# Editing a nanobody against anthranilate synthase

Target, anthranilate synthase: MRAFEGTAILGVCLGHQAINLAYGGTINRTAPVHGKASEIFHDGRGIFRGLQSPLKGGRYHSLAVEDLAPPLRITATTSDGVVMGVRHRSLPVEGVQFHPESVLTPEGKRLIANWLEGLGR

Starting nanobody, numbered sequentially along the chain: EVQLVESGGGLVQAGGSLRLSCAASGSIPSIFLMGWYRQAPGKQRVVVASIMTGDHISYSNSVKGRFTISRDNAKNTVYLQMNSLKPEDTAVYYCWLNYGIGRPYWGQGTQVTVSS

A model of the two together, with the target as the first chain:
């Protein structure tokens, strides 16, 4: 992650997992999800500001965060405890496990708009 | 291991109020997300209200303006104030706790019955 110092990053799905790995966390297998929407509870901040909690998020994955990297905080999760979002405590680095671009994620464009608005600050 | 103990359920007439409590006990280093689900007879368990670490509160549309979720972090307790109750609010109400990662914890449920 030192190569990304000074660069704002939003990681989606594999990118979310890569952020956790890069900052010292772990990823492991989870029950596979192949194109299903889940209820995603979130903190209402950053990329999630103004979005309903829970929101519906499309999921396509068989791996998930196991141990959260120390400089990250959890920003979103499912009711059964699968991490769905992380944010770096000090850097402009966020990730989501679900797919904001999916038709299964109705508020996905709003989430991306929130991210882009944060970059102009 | 965490244990969740609900209380405050019962029978109430339509238009009345109830206050549910859910106390979490055991080794609880932090609570990320707590809330309430309900299950009406023959229906799926659905979320009613949640409160996440910090102050992010969420309600289902069917209870907005009538129910208020709150918590007392010193007691690891979440409350659900239910006002203007309707017969369709009749359900078993389950307290629920999620640390953000790993398995969730569920209470045993408390019955709320709203008579017309």
């Amino acid at each position: 992650m030192r190569a990304f110092e000074g660069t704002a990053i939003l990681g989606v799905c594999l990118g979310h997992q890569a952020i956790n790995l890069a900052y010292g966390g772990t990823i492991n297998r989870t029950a596979p999800v192949h194109g299903k929407a889940s209820e995603i509870f979130h903190d209402g901040r950053g990329i999630f500001r103004g979005l309903q909690s829970p929101l519906k998020g499309g999921r396509y994955h068989s791996l998930a965060v196991e141990d959260l990297a120390p400089p990250l905080r959890i920003t979103a999760t499912t009711s059964d405890g699968v991490v769905m979002g992380v944010r770096h405590r000090s850097l402009p680095v966020e990730g989501v496990q679900f797919h904001p671009e999916s038709v299964l994620t109705p508020e996905g464009k709003r989430l991306i708009a929130n991210w882009l608005e944060g970059l102009g600050r | 291991e965490v244990q969740l103990v609900e209380s405050g359920g019962g029978l109430v007439q339509a238009g009345g109020s109830l206050r549910l409590s859910c106390a979490a006990s055991g080794s609880i280093p932090s609570i990320f997300l707590m809330g309430w689900y309900r299950q009406a007879p023959g229906k799926q368990r659905v979320v009613v209200a949640s409160i996440m670490t910090g102050d992010h509160i969420s309600y289902s549309n069917s209870v907005k303006g009538r129910f208020t979720i709150s918590r007392d972090n010193a007691k690891n307790t979440v409350y659900l104030q239910m006002n203007s109750l309707k017969p369709e609010d009749t359900a078993v109400y389950y307290c629920w706790l999620n640390y953000g990662i790993g398995r969730p914890y569920w209470g045993q449920g408390t019955q709320v019955t709203v008579s017309s």

All structures and outcomes here come from prediction, not from experiment.

## H56F and G102N

The binder's His56, in CDR2, rests against target His42, Asp43, Gly44 and Ser53. Gly102, in CDR3, forms a backbone-to-backbone hydrogen bond with target Gly81.

Replacing them with Phe and Asn is predicted to tighten binding, and this candidate becomes the incumbent. Both new residues keep the old contacts. Elsewhere, binder Met52 reaches target Ala76 and the Tyr59 backbone bonds to target Gln52, while CDR3 loses contacts with target Val65, Thr77 and Thr78. A less polar ring may be easier to bury, but either edit could be responsible.

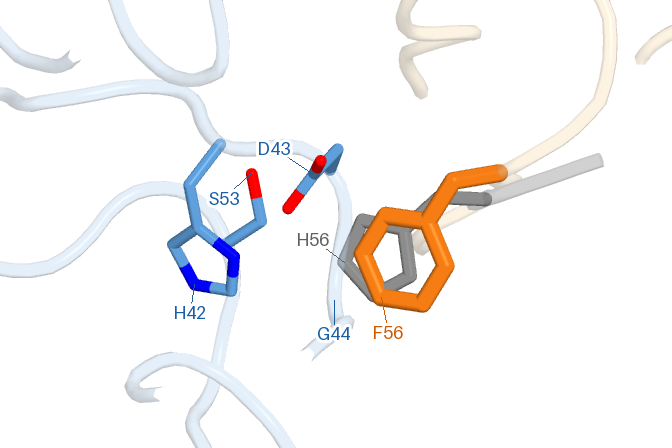
H56F beside target His42, Asp43, Gly44 and Ser53, with the old side chain gray, the new one orange and target residues blue. The close-ups each come from a single predicted structure, whose polar contacts are dashed; the description keeps to bonds found in a majority of the models.

## F32Q and D55V

Phe32 in CDR1 lies against target Ile74 and Thr77. Asp55 in CDR2 has no stable partner in the incumbent.

Predicted affinity is far lower, and no reliable complex emerges. Gln may suit the nonpolar Ile74 poorly, while Val removes a charge that paired with target Arg45 in the starting design.

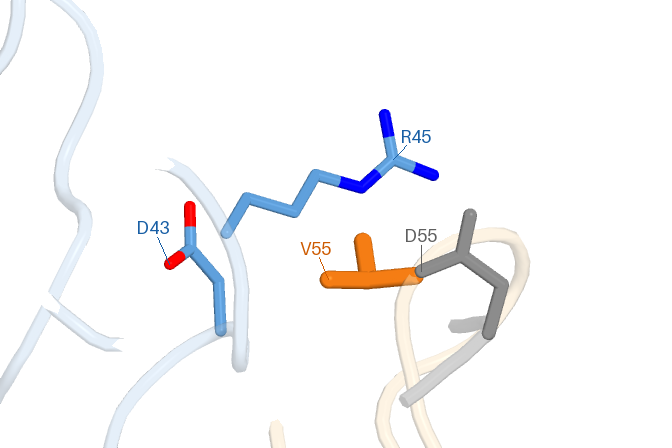
D55V overlaid on the incumbent's pose, near target Asp43 and Arg45.

## I31V and N98V

Ile31 in CDR1 makes no lasting target contact. Asn98 in CDR3 hydrogen-bonds to the backbone of target Ser79.

The calculation favors this pair, and both edits are carried forward. Val31 still has no partner, Val98 only grazes target Ser79 and Gly81, and binder Ser58 loses its bond to target Ser53. The Asn98 bond appears dispensable, but these contacts do not explain the gain.

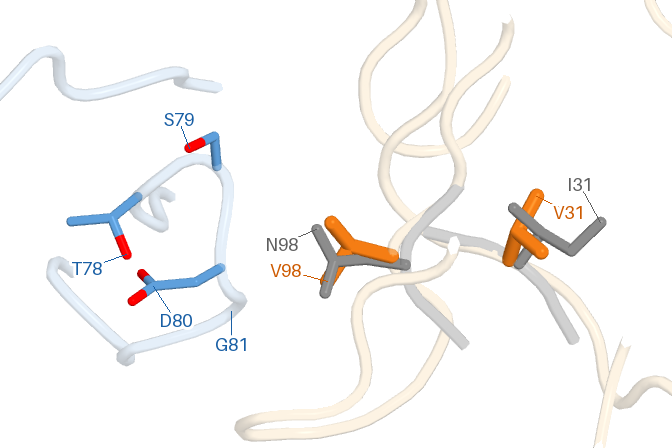
N98V and I31V, shown with target Thr78, Ser79, Asp80 and Gly81.

## M52Q and S58N

In CDR2, Met52 touches target His42, Asp43 and Ala76, and Ser58 sits against target Ser53.

The candidate is strongly disfavored by the calculation, which cannot place it with confidence. Gln resembles Met in length, but burying its amide without hydrogen-bond partners could be costly. The larger Asn58 may also contribute.

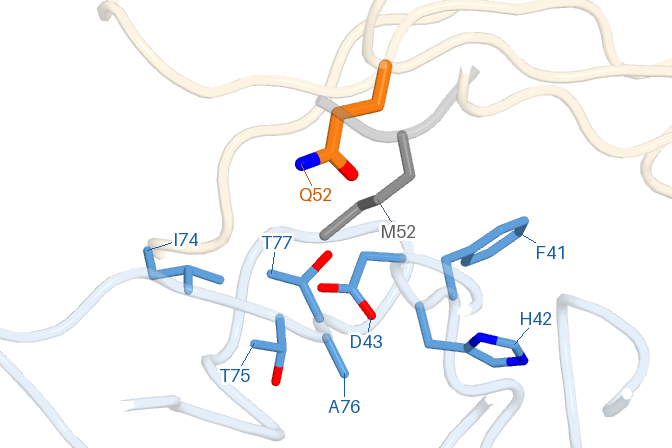
M52Q overlaid on the incumbent's pose, among target Phe41 to Asp43 and Ile74 to Thr77.

## L33F and S50M

Leu33 in CDR1 and Ser50 in CDR2 both contact the ring of target Phe41.

Enlarging them together is computed to be very unfavorable and leaves the binding mode uncertain. Phe and Met ordinarily make good neighbors for an aromatic ring, so lack of room is a plausible cause.

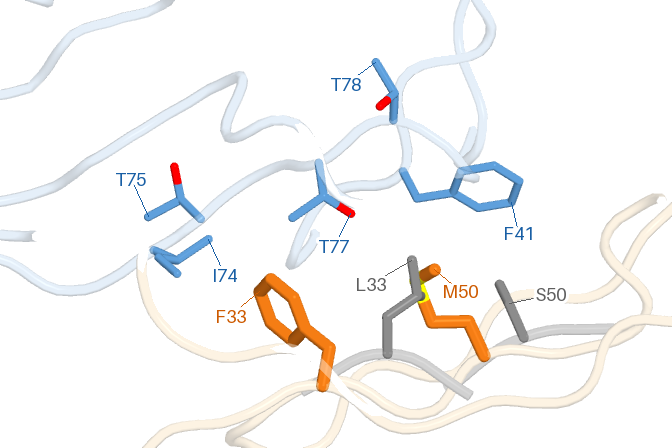
L33F and S50M, shown with target Phe41, Ile74 and Thr77.

## D55I and G100L

Asp55 still lacks a steady partner, and Gly100 in CDR3 just brushes target Gly81.

This candidate is predicted to bind much more weakly, with no dependable orientation. Glycine permits backbone angles that Leu resists, so CDR3 may be strained. Alternatively, as with D55V, losing the acid at position 55 may matter.

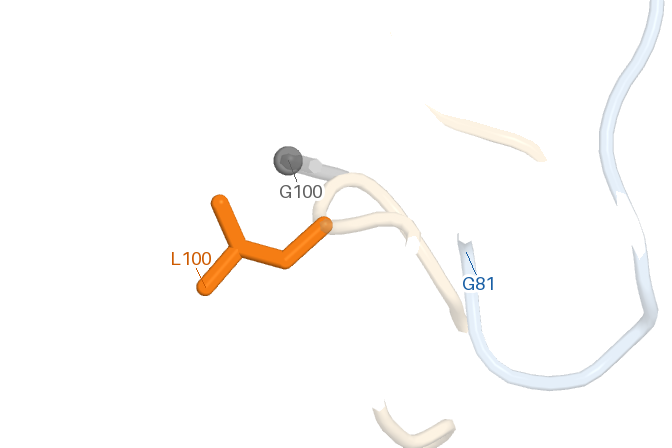
G100L overlaid on the incumbent's pose, beside target Gly81.

## F56Y and I101M

Phe56 covers target His42 to Gly44 and Ser53. Ile101 in CDR3 nestles against target Ile74 and Val83.

Predicted affinity falls, and the incumbent stays. Tyr56 keeps the ring's contacts and adds a hydrogen bond to the backbone of target Leu51, while Met101 keeps its neighbors and reaches target Glu66. More contacts need not help: the hydroxyl must shed water, and flexible Met gives up more freedom than Ile on binding. Either cost could outweigh the additions.

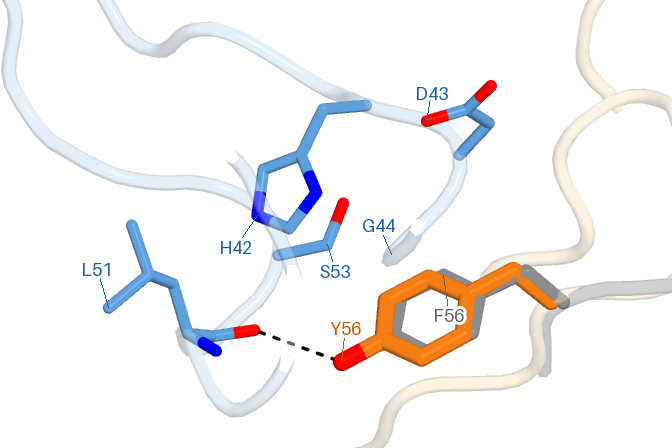
F56Y with target His42, Asp43, Gly44, Leu51 and Ser53.

## M52I and N102D

Met52 spans target His42, Asp43 and Ala76, while Asn102 holds the backbone bond to target Gly81.

The calculation disfavors these edits by a wide margin. Asp102 keeps the bond, but the shorter, branched Ile52 no longer reaches Ala76. Position 52 may need more reach, or the new negative charge may be repelled by nearby target Asp80.

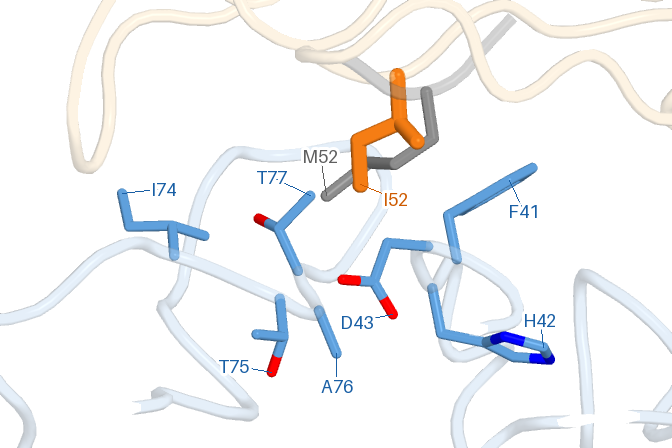
M52I among target Phe41 to Asp43 and Ile74 to Thr77.

## I101T and P104N

Ile101 contacts target Ile74 and Val83, and Pro104, further along CDR3, leans on target Asp80.

Binding is predicted to be weaker. Thr101 bonds to the backbone of target Glu66 and keeps Val83 but loses Ile74. Asn104 stays on Asp80, and binder Tyr59 loses its bond to target Gln52. The new hydrogen bond probably fails to repay the lost nonpolar contact, though removing proline may also loosen the loop.

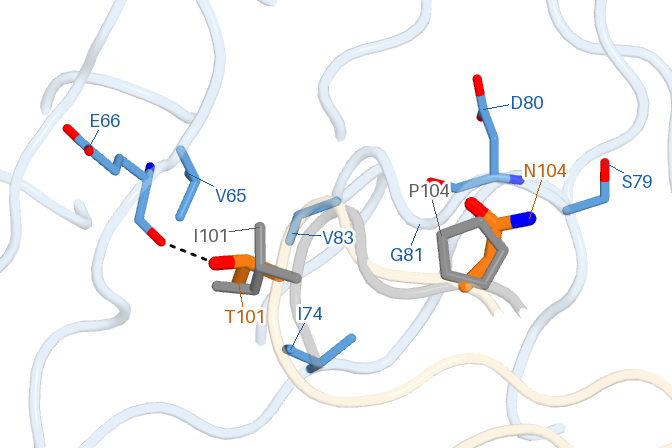
I101T and P104N with target Glu66, Ile74, Asp80 and Val83.

## F32Y and S50L

Phe32 now touches only target Ile74, and Ser50 adjoins target Phe41.

The pair is computed to be highly unfavorable, and the complex becomes ill-defined. Leu50 may crowd Phe41, as suspected for Met50, although the added hydroxyl at position 32 cannot be ruled out.

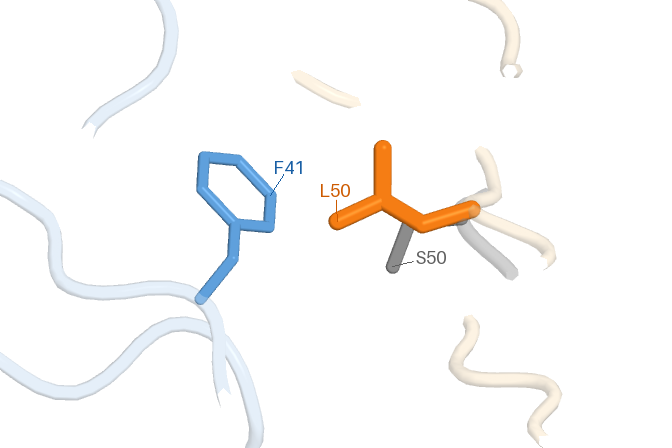
S50L overlaid on the incumbent's pose, beside target Phe41.

## I101N and P104K

These edits replace Ile101, on target Ile74 and Val83, and Pro104, on target Asp80.

Predicted affinity drops steeply. Asn101 bonds to the backbone of target Val65 and Glu66 but leaves both nonpolar partners. Lys104 touches Asp80 without forming a salt bridge. Together with Thr101, this suggests that the penalty grows as position 101 withdraws from the hydrophobic patch, although Pro104 changes in both candidates.

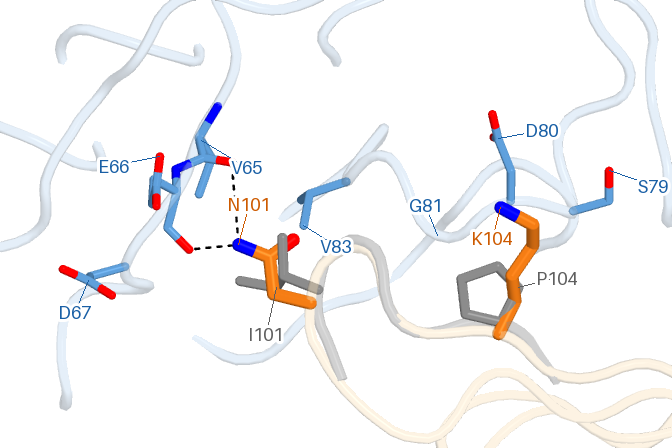
I101N and P104K with target Val65, Glu66, Asp80 and Val83.

## F56D and G100D

Phe56 lies over target His42 to Gly44 and Ser53, while Gly100 skims target Gly81.

With Asp at both positions, the nanobody is predicted to bind far more weakly and finds no convincing placement. The ring's broad surface is gone, and the new acids would approach target Asp43 and Asp80, making repulsion a likely factor.

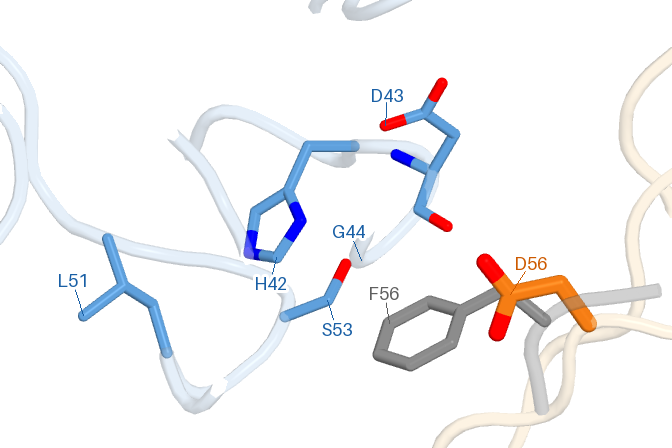
F56D overlaid on the incumbent's pose, with target His42, Asp43, Gly44 and Ser53.

## S50F and F56L

Ser50 borders target Phe41, and Phe56 rests on target His42 to Gly44 and Ser53.

The calculation heavily disfavors this candidate and yields no trustworthy complex. A ring at position 50 may not fit, and Leu56, though hydrophobic, lacks the flat face of Phe.

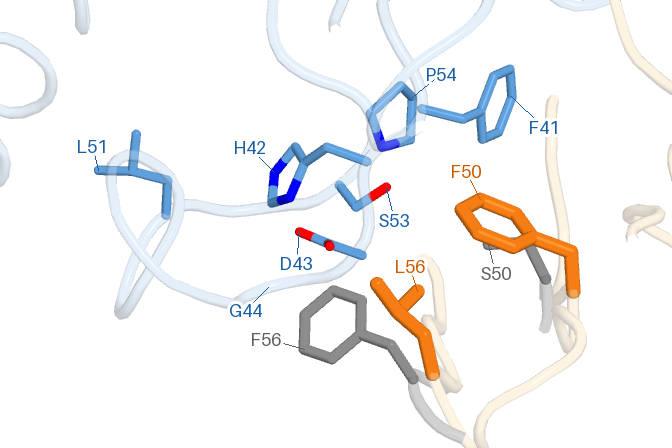
F56L and S50F overlaid on the incumbent's pose, with target Phe41 to Gly44 and Ser53.

## F32I and M52F

Phe32 contacts target Ile74, and Met52 contacts target His42, Asp43 and Ala76.

Predicted affinity is higher, making this candidate the incumbent. Ile32 only lightly touches target Ile74 and Thr77, but Phe52 extends across Phe41 to Asp43 and Ile74 to Thr77. The ring seems to fill the space between these target segments better than Met, Gln or Ile. Shrinking residue 32 may make room for it, so the credit belongs to the pair.

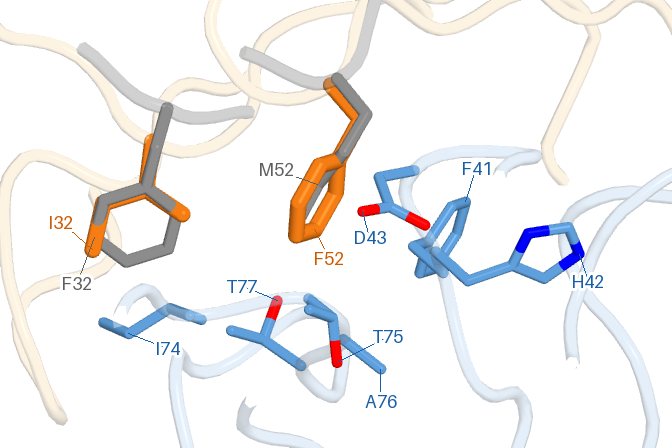
M52F and F32I with target Phe41 to Asp43 and Ile74 to Thr77.

## M34L and P104A

Met34 in CDR1 has no consistent target contact, while Pro104 meets target Asp80.

Predicted affinity is essentially unchanged, so neither edit is kept. Leu34 has no partner either, and Ala104 preserves the Asp80 contact. Proline thus seems inessential, which points toward position 101 in the earlier losses, although Asn104 and Lys104 may carry costs that Ala does not.

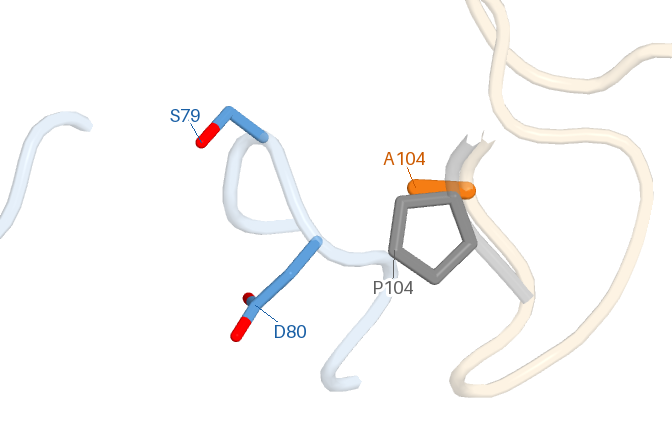
P104A beside target Ser79 and Asp80.

## L33Q and S50T

Leu33 and Ser50 both flank target Phe41.

The candidate is computed to be much less favorable, and its position on the target is unresolved. Gln33 would put a polar amide against the ring, and even the extra methyl of Thr50 may be too much.

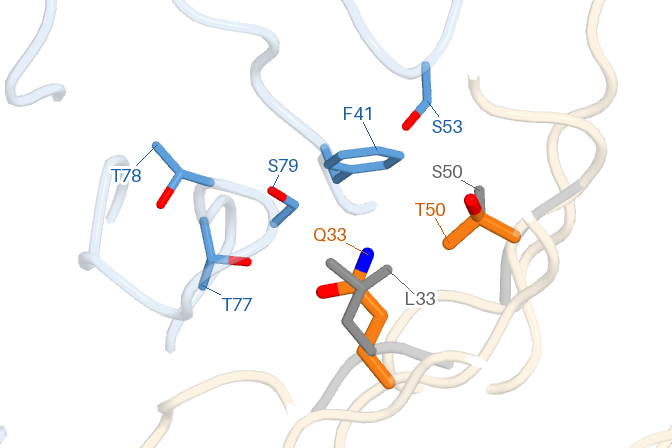
L33Q and S50T overlaid on the incumbent's pose, with target Phe41 and Thr77 to Ser79.

## P29A and S30N

Neither Pro29 nor Ser30, both in CDR1, engages the target steadily.

The calculation finds little difference, and the incumbent stands. Ala29 and Asn30 also remain unengaged, which probably explains the tolerance.

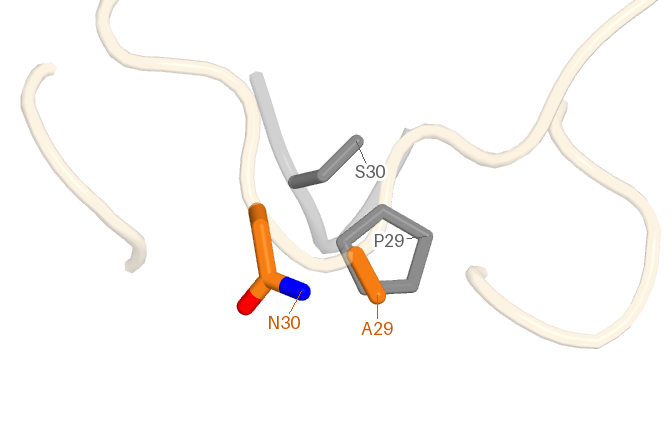
P29A and S30N, with no target residue close enough to be drawn.

## The resulting design

The best design carries I31V, F32I, M52F, H56F, N98V and G102N. It is predicted to bind far more tightly than the starting nanobody, through a confidently modelled interface.

Its sequence: EVQLVESGGGLVQAGGSLRLSCAASGSIPSVILMGWYRQAPGKQRVVVASIFTGDFISYSNSVKGRFTISRDNAKNTVYLQMNSLKPEDTAVYYCWLVYGINRPYWGQGTQVTVSS

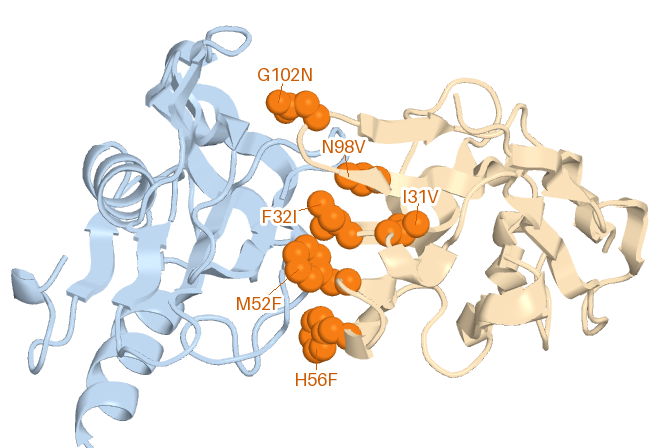
The whole final complex, with the target pale blue, the binder pale orange and side chains that differ from the start as orange spheres.

## What the target wants from a binder

The predictions favor a close fit around target Phe41, supplied by binder Leu33, Val47, Ser50, Phe52 and Trp96. They favor aromatic rings at position 52, bridging to target Ile74 through Thr77 with the smaller Ile at 32, and at position 56, over target His42 to Gly44. Position 101 appears to need a branched hydrophobic side chain against target Ile74 and Val83.

Polar contacts complete the modelled interface. Binder Asp55 pairs with target Arg45, Tyr59 and Lys64 bond to target Gln52, and Trp96 and Asn102 bond to the backbone at target Ser79 and Gly81. Positions 29, 30, 34 and 104 tolerate at least modest changes.

Because every edit comes paired, the cautions are inferences. The predictions favor keeping Leu33, Ser50, Asp55 and Gly100, avoiding new acids near target Asp43 and Asp80, and preserving hydrophobic packing over trading it for extra hydrogen bonds.